# Side-chain replacements in a nanobody against an HK97 gp10 family phage protein

Target, an HK97 gp10 family phage protein from Comamonadaceae: MARKLGAEAAQRAEDKANSDMPGFSERALEHIQKEMLAAGRDARVRGEDLVNSAKFAGIRPAEDRAFGPVFQKAIREGLIEPVGFAPRTKGHGTSGGRVYGWGRALA

Starting nanobody: EVQLVESGGGLVQPGRSLTLSCAASGSDIRFYPMGWYRQAPGKQRELVAAIYMAYTKYADSVKGRFTISRDNAKNSIYLQMNSLRPEDTALYYCARAEDSDLTRYYWGQGTQVTVSS

Predicted complex (target, then binder):
């Protein structure tokens, strides 16, 4: 039940982001690919860093959960692959989160 | 403790080039927005260039003339300043943002750039 409600909220947030910024999902997906390519084949990148760099690049939805469906699409398309969780990076305030490497489509 | 040490400022003639360097310690700069800001006398501090992961940003007044870069191995950022103009005269600061909204910063002490005939 809680997971189903969270997924629905994330989808509503993505829908609103695309309404507010036409092409949000496509731009966010392109952003993920760009960041993974720049990080290199052996890189392990936290999901929160991908979100924060998207916002730095101007991809700023009303709610960050709008990125959730984009990450799921990136996984399905083979752009990223979940590879575990990482501890905090040097005093950064983000909690431990999902870490991604290159997916099969980039390999 | 995060420390940022700028170098490379000086007095140069218009049209010449300078490279500013900022060495960081106490923090791995790969994971934070980093930037160069400048402040001329009587003016507010303004963003010159910023770098975060795969992205760079530039003030309109410096696009095409200045280039920010990062060397992760040296934990440093650089500002290559070409075609310098008297209007570029300012105290240049290295900064590390604490967040992606660019609201909190660690600052260096600054390095003076003076462009004069």
């Amino acid at each position: 039940m809680a997971r189903k409600l969270g997924a629905e909220a994330a989808q509503r947030a993505e829908d609103k982001a695309n309404s507010d910024m036409p092409g949000f999902s496509e731009r966010a997906l392109e952003h993920i690919q760009k960041e993974m390519l720049a990080a290199g084949r052996d890189a392990r990148v936290r999901g929160e860093d991908l979100v924060n760099s998207a916002k730095f690049a101007g991809i700023r939805p009303a709610e960050d959960r709008a990125f959730g469906p984009v990450f799921q699409k990136a996984i399905r398309e083979g752009l990223i692959e979940p590879v575990g969780f990482a501890p905090r990076t040097k005093g950064h305030g983000t909690s431990g989160g999902r870490v991604y490497g290159w997916g099969r489509a980039l390999a | 403790e995060v420390q940022l040490v700028e170098s490379g400022g000086g007095l140069v003639q218009p049209g010449r080039s300078l490279t500013l360097s900022c060495a960081a310690s106490g923090s791995d700069i790969r994971f934070y927005p980093m930037g160069w800001y400048r402040q001329a006398p009587g003016k507010q501090r303004e963003l010159v260039a910023a770098i975060y992961m795969a992205y760079t940003k530039y003030a309109d007044s410096v696009k095409g003339r200045f280039t920010i870069s990062r060397d992760n191995a040296k934990n440093s950022i650089y500002l290559q300043m070409n075609s310098l103009r008297p209007e570029d005269t300012a105290l240049y600061y290295c900064a590390r943002a604490e967040d992606s909204d660019l609201t909190r910063y660690y600052w260096g002490q600054g390095t003076q750039v003076t462009v004069s005939s």

The site is largely helical. Binder Pro33 in CDR1 and Ala50, Tyr52, Tyr55 and Lys57 in CDR2 surround target Phe56. CDR2 also reaches target His31, Lys34 and Glu35, while CDR3 meets target Asn52 and Arg60. Numbering is sequential along each chain and follows no antibody scheme.

All structures and binding effects described here are computed, not measured. Each mutant is built on and compared with the reference, the best design up to that point.

## Alanine 54 to aspartate, lysine 57 to alanine, serine 100 to phenylalanine

Binder Ala54 touches target Lys34 and makes a backbone hydrogen bond to Glu35. Binder Lys57 lies against target Phe56 and hydrogen-bonds to its backbone, and binder Ser100 touches target Asn52. By the model, this mutant is far less likely to bind. It has no reliable pose, and the three effects cannot be separated.

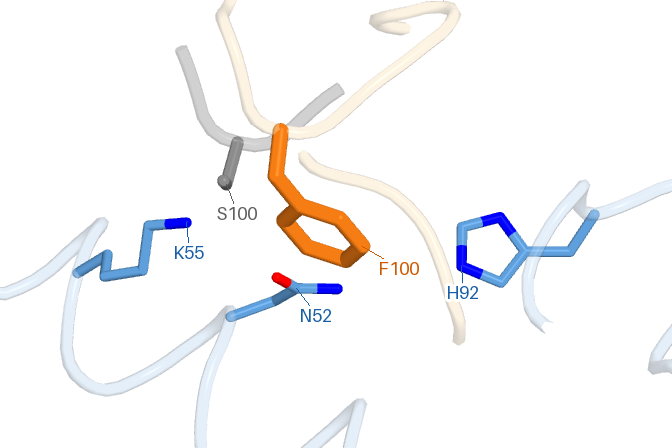
Serine 100 (gray) to phenylalanine (orange), overlaid on the reference pose, with target Asn52, Lys55 and His92 in blue. The close-ups each come from a single predicted structure, whose polar contacts are dashed; a bond that most other predictions lack is treated as absent in the text.

## Phenylalanine 31 to serine, alanine 50 to tryptophan, lysine 57 to tryptophan

Binder Phe31 grazes target Asp49, while binder Ala50 and Lys57 contact target Phe56. Predicted binding becomes much less likely, and the nanobody cannot be placed with confidence. Two tryptophans may crowd Phe56, though neither is tested alone.

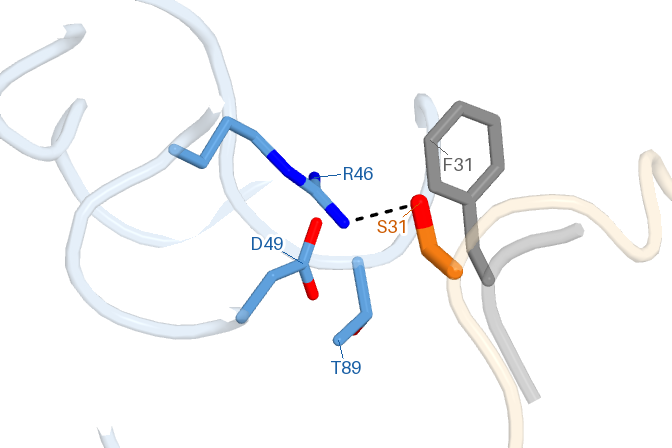
Phenylalanine 31 to serine, with target Arg46, Asp49 and Thr89.

## Alanine 54 to arginine

Binder Ala54 sits by target Lys34 and Glu35. The model rates this mutant about as likely to bind as the reference, which stays. Arginine touches both residues and forms a salt bridge with Glu35, but binder Tyr55 trades its contacts with them for target Ser53. Gains and losses may cancel.

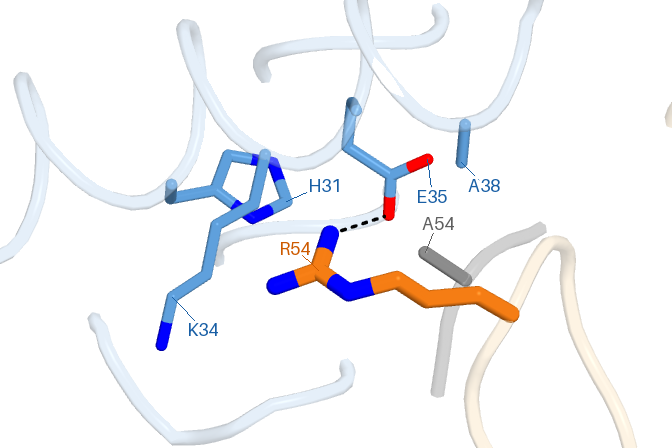
Alanine 54 to arginine, with target His31, Lys34, Glu35 and Ala38.

## Phenylalanine 31 to glutamine, tyrosine 52 to asparagine, lysine 57 to tryptophan

Binder Phe31 brushes target Asp49, Tyr52 covers target Asn52, Ser53 and Phe56, and Lys57 holds target Phe56. The combination is far less likely to bind, by the model. No dependable pose emerges, perhaps because two partners of Phe56 change together.

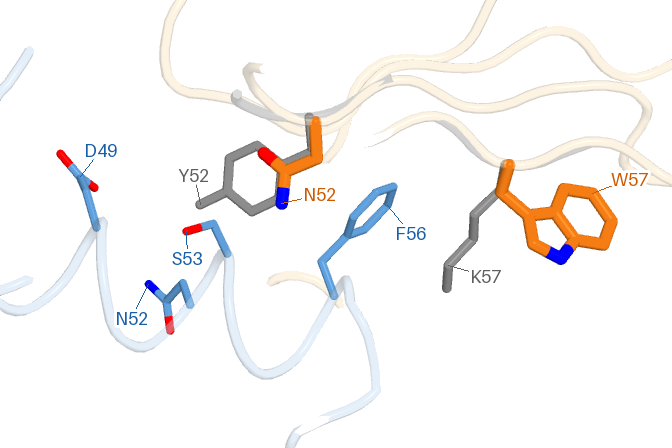
Tyrosine 52 to asparagine and lysine 57 to tryptophan, overlaid on the reference pose, with target Asn52, Ser53 and Phe56.

## Tyrosine 52 to threonine

Here only the binder ring covering target Asn52, Ser53 and Phe56 is replaced. The computed likelihood of binding drops sharply, with no trustworthy pose. Threonine is probably too short to fill this space.

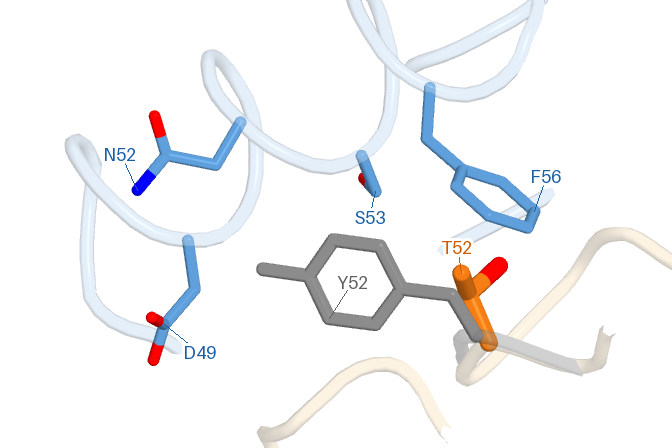
Tyrosine 52 to threonine, overlaid on the reference pose, with target Asn52, Ser53 and Phe56.

## Tyrosine 52 to leucine

The same ring over target Asn52, Ser53 and Phe56 gives way to an aliphatic side chain. This mutant is more likely to bind, by the model, and becomes the reference. Leucine keeps all three contacts, although binder Ala54 and Tyr55 leave target Lys34, and Tyr55 loses its hydrogen bond to target His31. Leucine plausibly supplies enough nonpolar reach with less bulk.

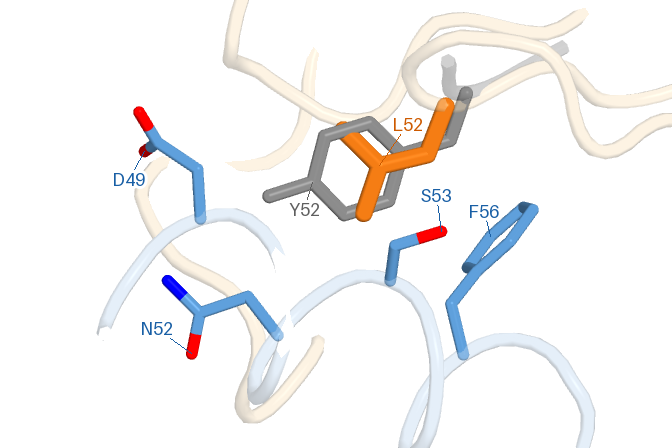
Tyrosine 52 to leucine, with target Asn52, Ser53 and Phe56.

## Proline 33 to leucine, leucine 52 to tyrosine, tyrosine 55 to leucine

All three binder residues touch target Phe56, with Tyr55 also reaching target His31 and Ala57. The model finds binding far less likely and settles on no clear pose. Since the starting design accommodates Tyr52, the other replacements probably contribute.

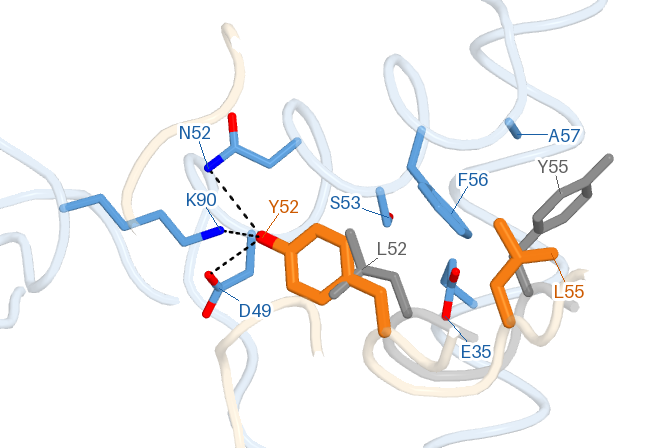
Leucine 52 to tyrosine and tyrosine 55 to leucine, with target Asn52, Ser53, Phe56 and Ala57.

## Phenylalanine 31 to tyrosine, isoleucine 51 to valine, aspartate 101 to asparagine

In this reference, binder Phe31 rests on target Asp49, Ile51 skims target Phe56, and Asp101 has no lasting contact. Binding is predicted to be about equally likely, so none is kept. Binder Tyr31 adds target Arg46, Val51 stays marginal, and Asn101 hydrogen-bonds to target Arg60, with no evident net benefit.

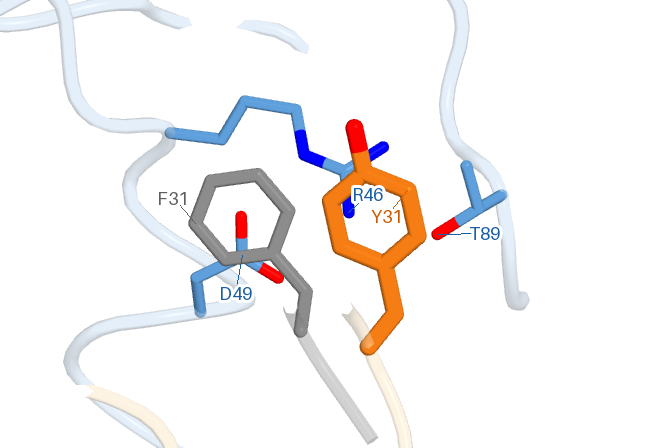
Phenylalanine 31 to tyrosine, with target Arg46, Asp49 and Thr89.

## Tyrosine 55 to histidine

Binder Tyr55 spans target His31, Phe56 and Ala57. With histidine, the nanobody is less likely to bind, by the model. The smaller ring retains Phe56 and Ala57 but loses His31, apparently without compensation.

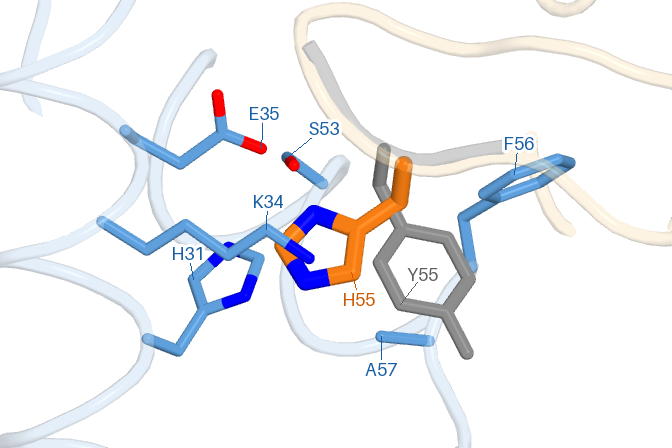
Tyrosine 55 to histidine, with target His31, Phe56 and Ala57.

## Alanine 50 to isoleucine

Binder Ala50 lies against target Phe56. The replacement makes modelled binding far less likely. Isoleucine still touches Phe56, but binder Lys57 loses both its packing and its hydrogen bond there, and binder Tyr55 loses target His31. The added bulk seems to displace neighbouring contacts.

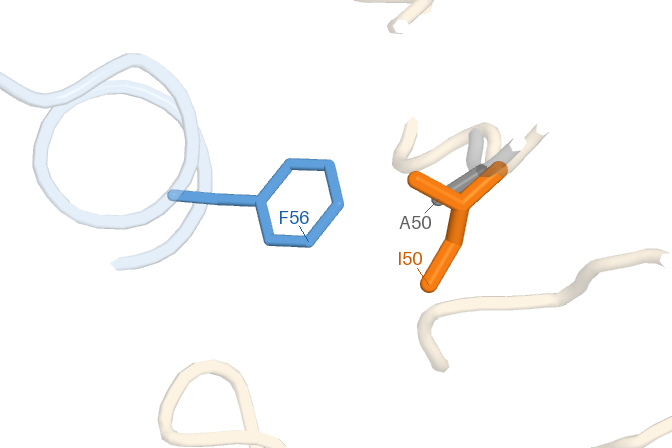
Alanine 50 to isoleucine, with target Phe56.

## Tyrosine 55 to asparagine

An amide replaces the binder ring that spans target His31, Phe56 and Ala57. The predicted likelihood of binding is essentially unchanged, and tyrosine stays. Asparagine keeps Phe56 and hydrogen-bonds to target Lys34 and Glu35. These bonds, which histidine does not make, may offset the lost packing.

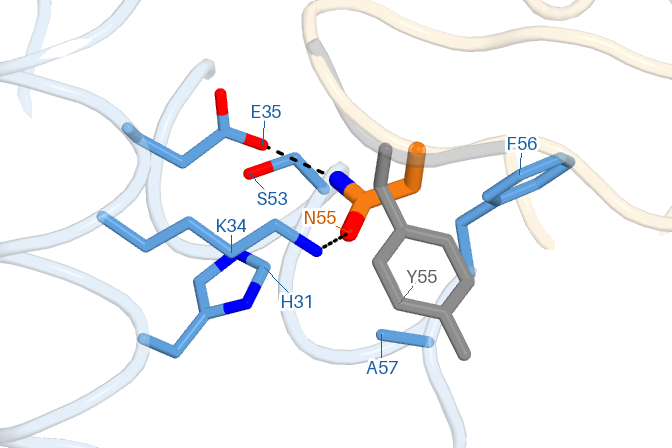
Tyrosine 55 to asparagine, with target Lys34, Glu35 and Phe56.

## Aspartate 99 to phenylalanine

Binder Asp99 makes only glancing contact with target Lys90. By the model, the mutant is less likely to bind. Phenylalanine reaches target Asn52, but binder Lys57 loses its hydrogen bond to the target Phe56 backbone, possibly the more valuable interaction.

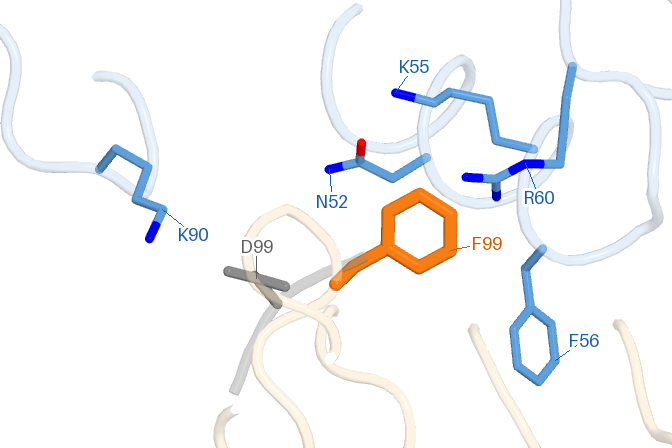
Aspartate 99 to phenylalanine, with target Asn52, Phe56 and Lys90.

## Serine 100 to valine

Binder Ser100 touches target Asn52. The valine mutant is predicted to be more likely to bind and takes over as the reference. Valine keeps Asn52, adds target Lys55 and makes a backbone hydrogen bond to target Arg60. Binder Phe31 and Met53 also gain target Arg46 and Leu50, respectively. The extra nonpolar surface may seat CDR3 better against the helix.

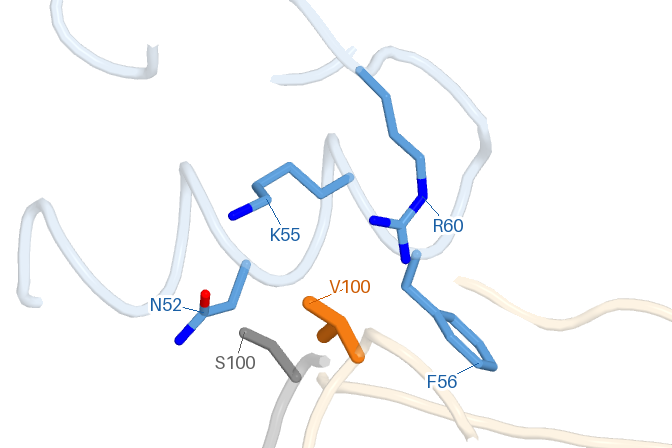
Serine 100 to valine, with target Asn52, Lys55, Phe56 and Arg60.

## Tyrosine 32 to lysine, alanine 97 to serine, tyrosine 105 to asparagine

None of these binder residues consistently touches the target. The model rates the mutant more likely to bind, and all three replacements enter the reference. The new residues also lack steady contacts, yet binder Val100 and Leu102 now meet target Phe56, while the contacts with target Arg46, Leu50 and Lys55 lapse. A shift in loop shape is plausible, but no single replacement can be credited.

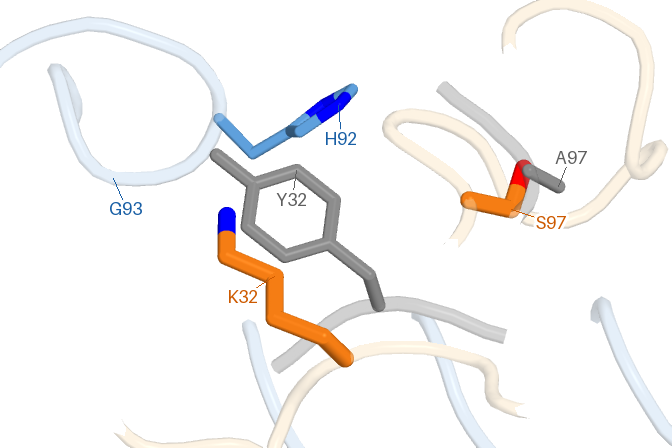
Tyrosine 32 to lysine and alanine 97 to serine, with target His92 and Gly93.

## Leucine 52 to arginine

Binder Leu52 sits against target Asn52, Ser53 and Phe56. With arginine, binding is far less likely in the model, and the pose is uncertain. A long, charged side chain probably fits poorly beside the target ring.

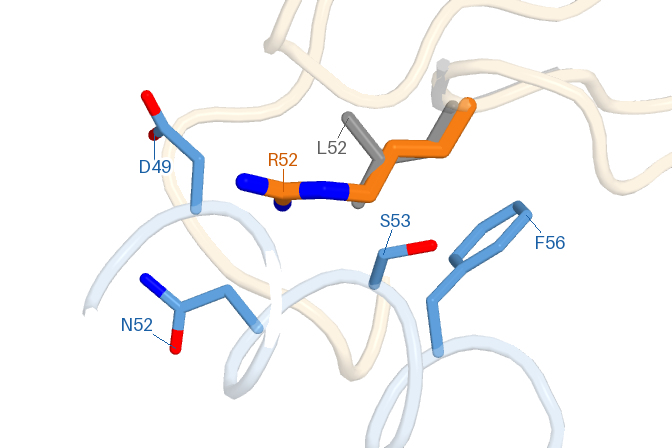
Leucine 52 to arginine, with target Asp49, Asn52, Ser53 and Phe56.

## Glutamate 98 to alanine

Binder Glu98 has no persistent target contact. The mutant is about as likely to bind, by the model, and is not carried forward. Alanine has no such contact either, suggesting that this side chain contributes little.

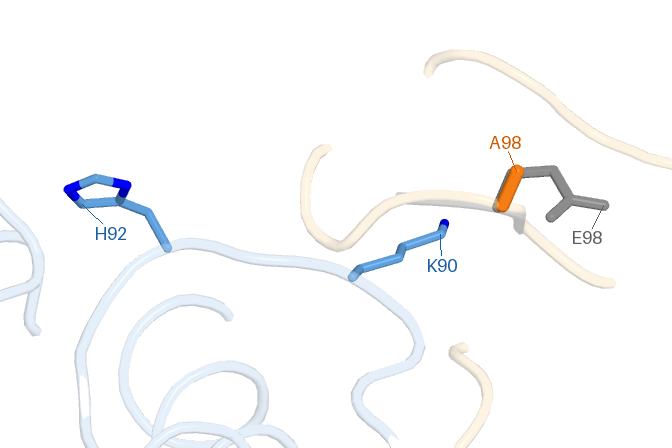
Glutamate 98 to alanine, with target Lys90 and His92.

## Leucine 52 to aspartate

A carboxylate replaces the binder's nonpolar contact with target Asn52, Ser53 and Phe56. The model judges binding less likely, so leucine stays. Aspartate retains only Phe56, consistent with a need for nonpolar surface across all three residues.

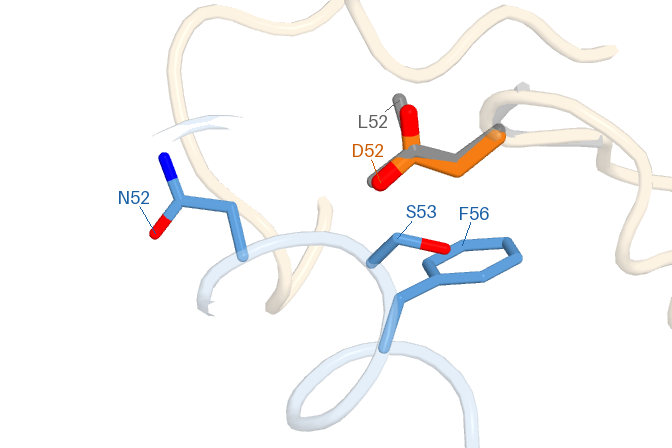
Leucine 52 to aspartate, with target Asn52, Ser53 and Phe56.

## The final design and what the target favors

Best design overall: EVQLVESGGGLVQPGRSLTLSCAASGSDIRFKPMGWYRQAPGKQRELVAAILMAYTKYADSVKGRFTISRDNAKNSIYLQMNSLRPEDTALYYCARSEDVDLTRNYWGQGTQVTVSS

It carries tyrosine 32 to lysine, tyrosine 52 to leucine, alanine 97 to serine, serine 100 to valine and tyrosine 105 to asparagine. By the model, it is far more likely to bind than the starting nanobody, and its interface is predicted with confidence.

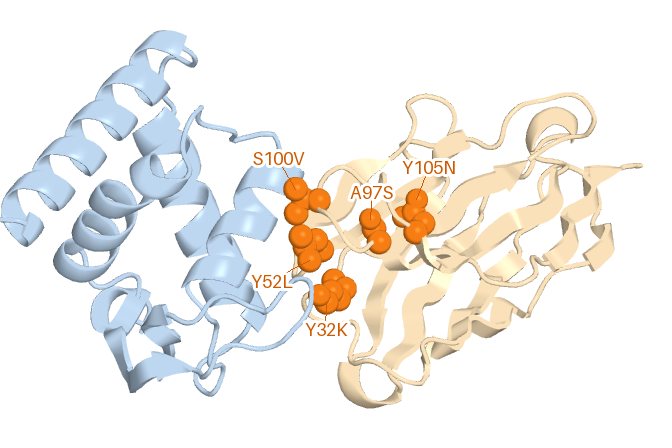
The final complex, with the target pale blue, the binder pale orange and the replaced side chains as orange spheres.

The predictions favor enclosing target Phe56 with binder Pro33, Ala50, Leu52, Tyr55, Lys57, Val100 and Leu102, with Lys57 also hydrogen-bonding to its backbone. Around this core, binder Phe31 meets target Asp49, and binder Met53 lies across target Glu35, Val45, Asp49 and Ser53. The binder Ala54 backbone bonds to target Glu35, and binder Asp101 forms a salt bridge with target Arg60.

On the binder, the model prefers a small residue at 50, a medium nonpolar one at 52 and a compact nonpolar one at 100. Position 55 accepts tyrosine's broad packing or asparagine's hydrogen bonds, while 54 tolerates arginine and 98 tolerates alanine. The predictions argue against bulk at 50, short polar or charged residues at 52, histidine at 55 and phenylalanine at 99, and against new contacts that cost Lys57 its hydrogen bond to target Phe56.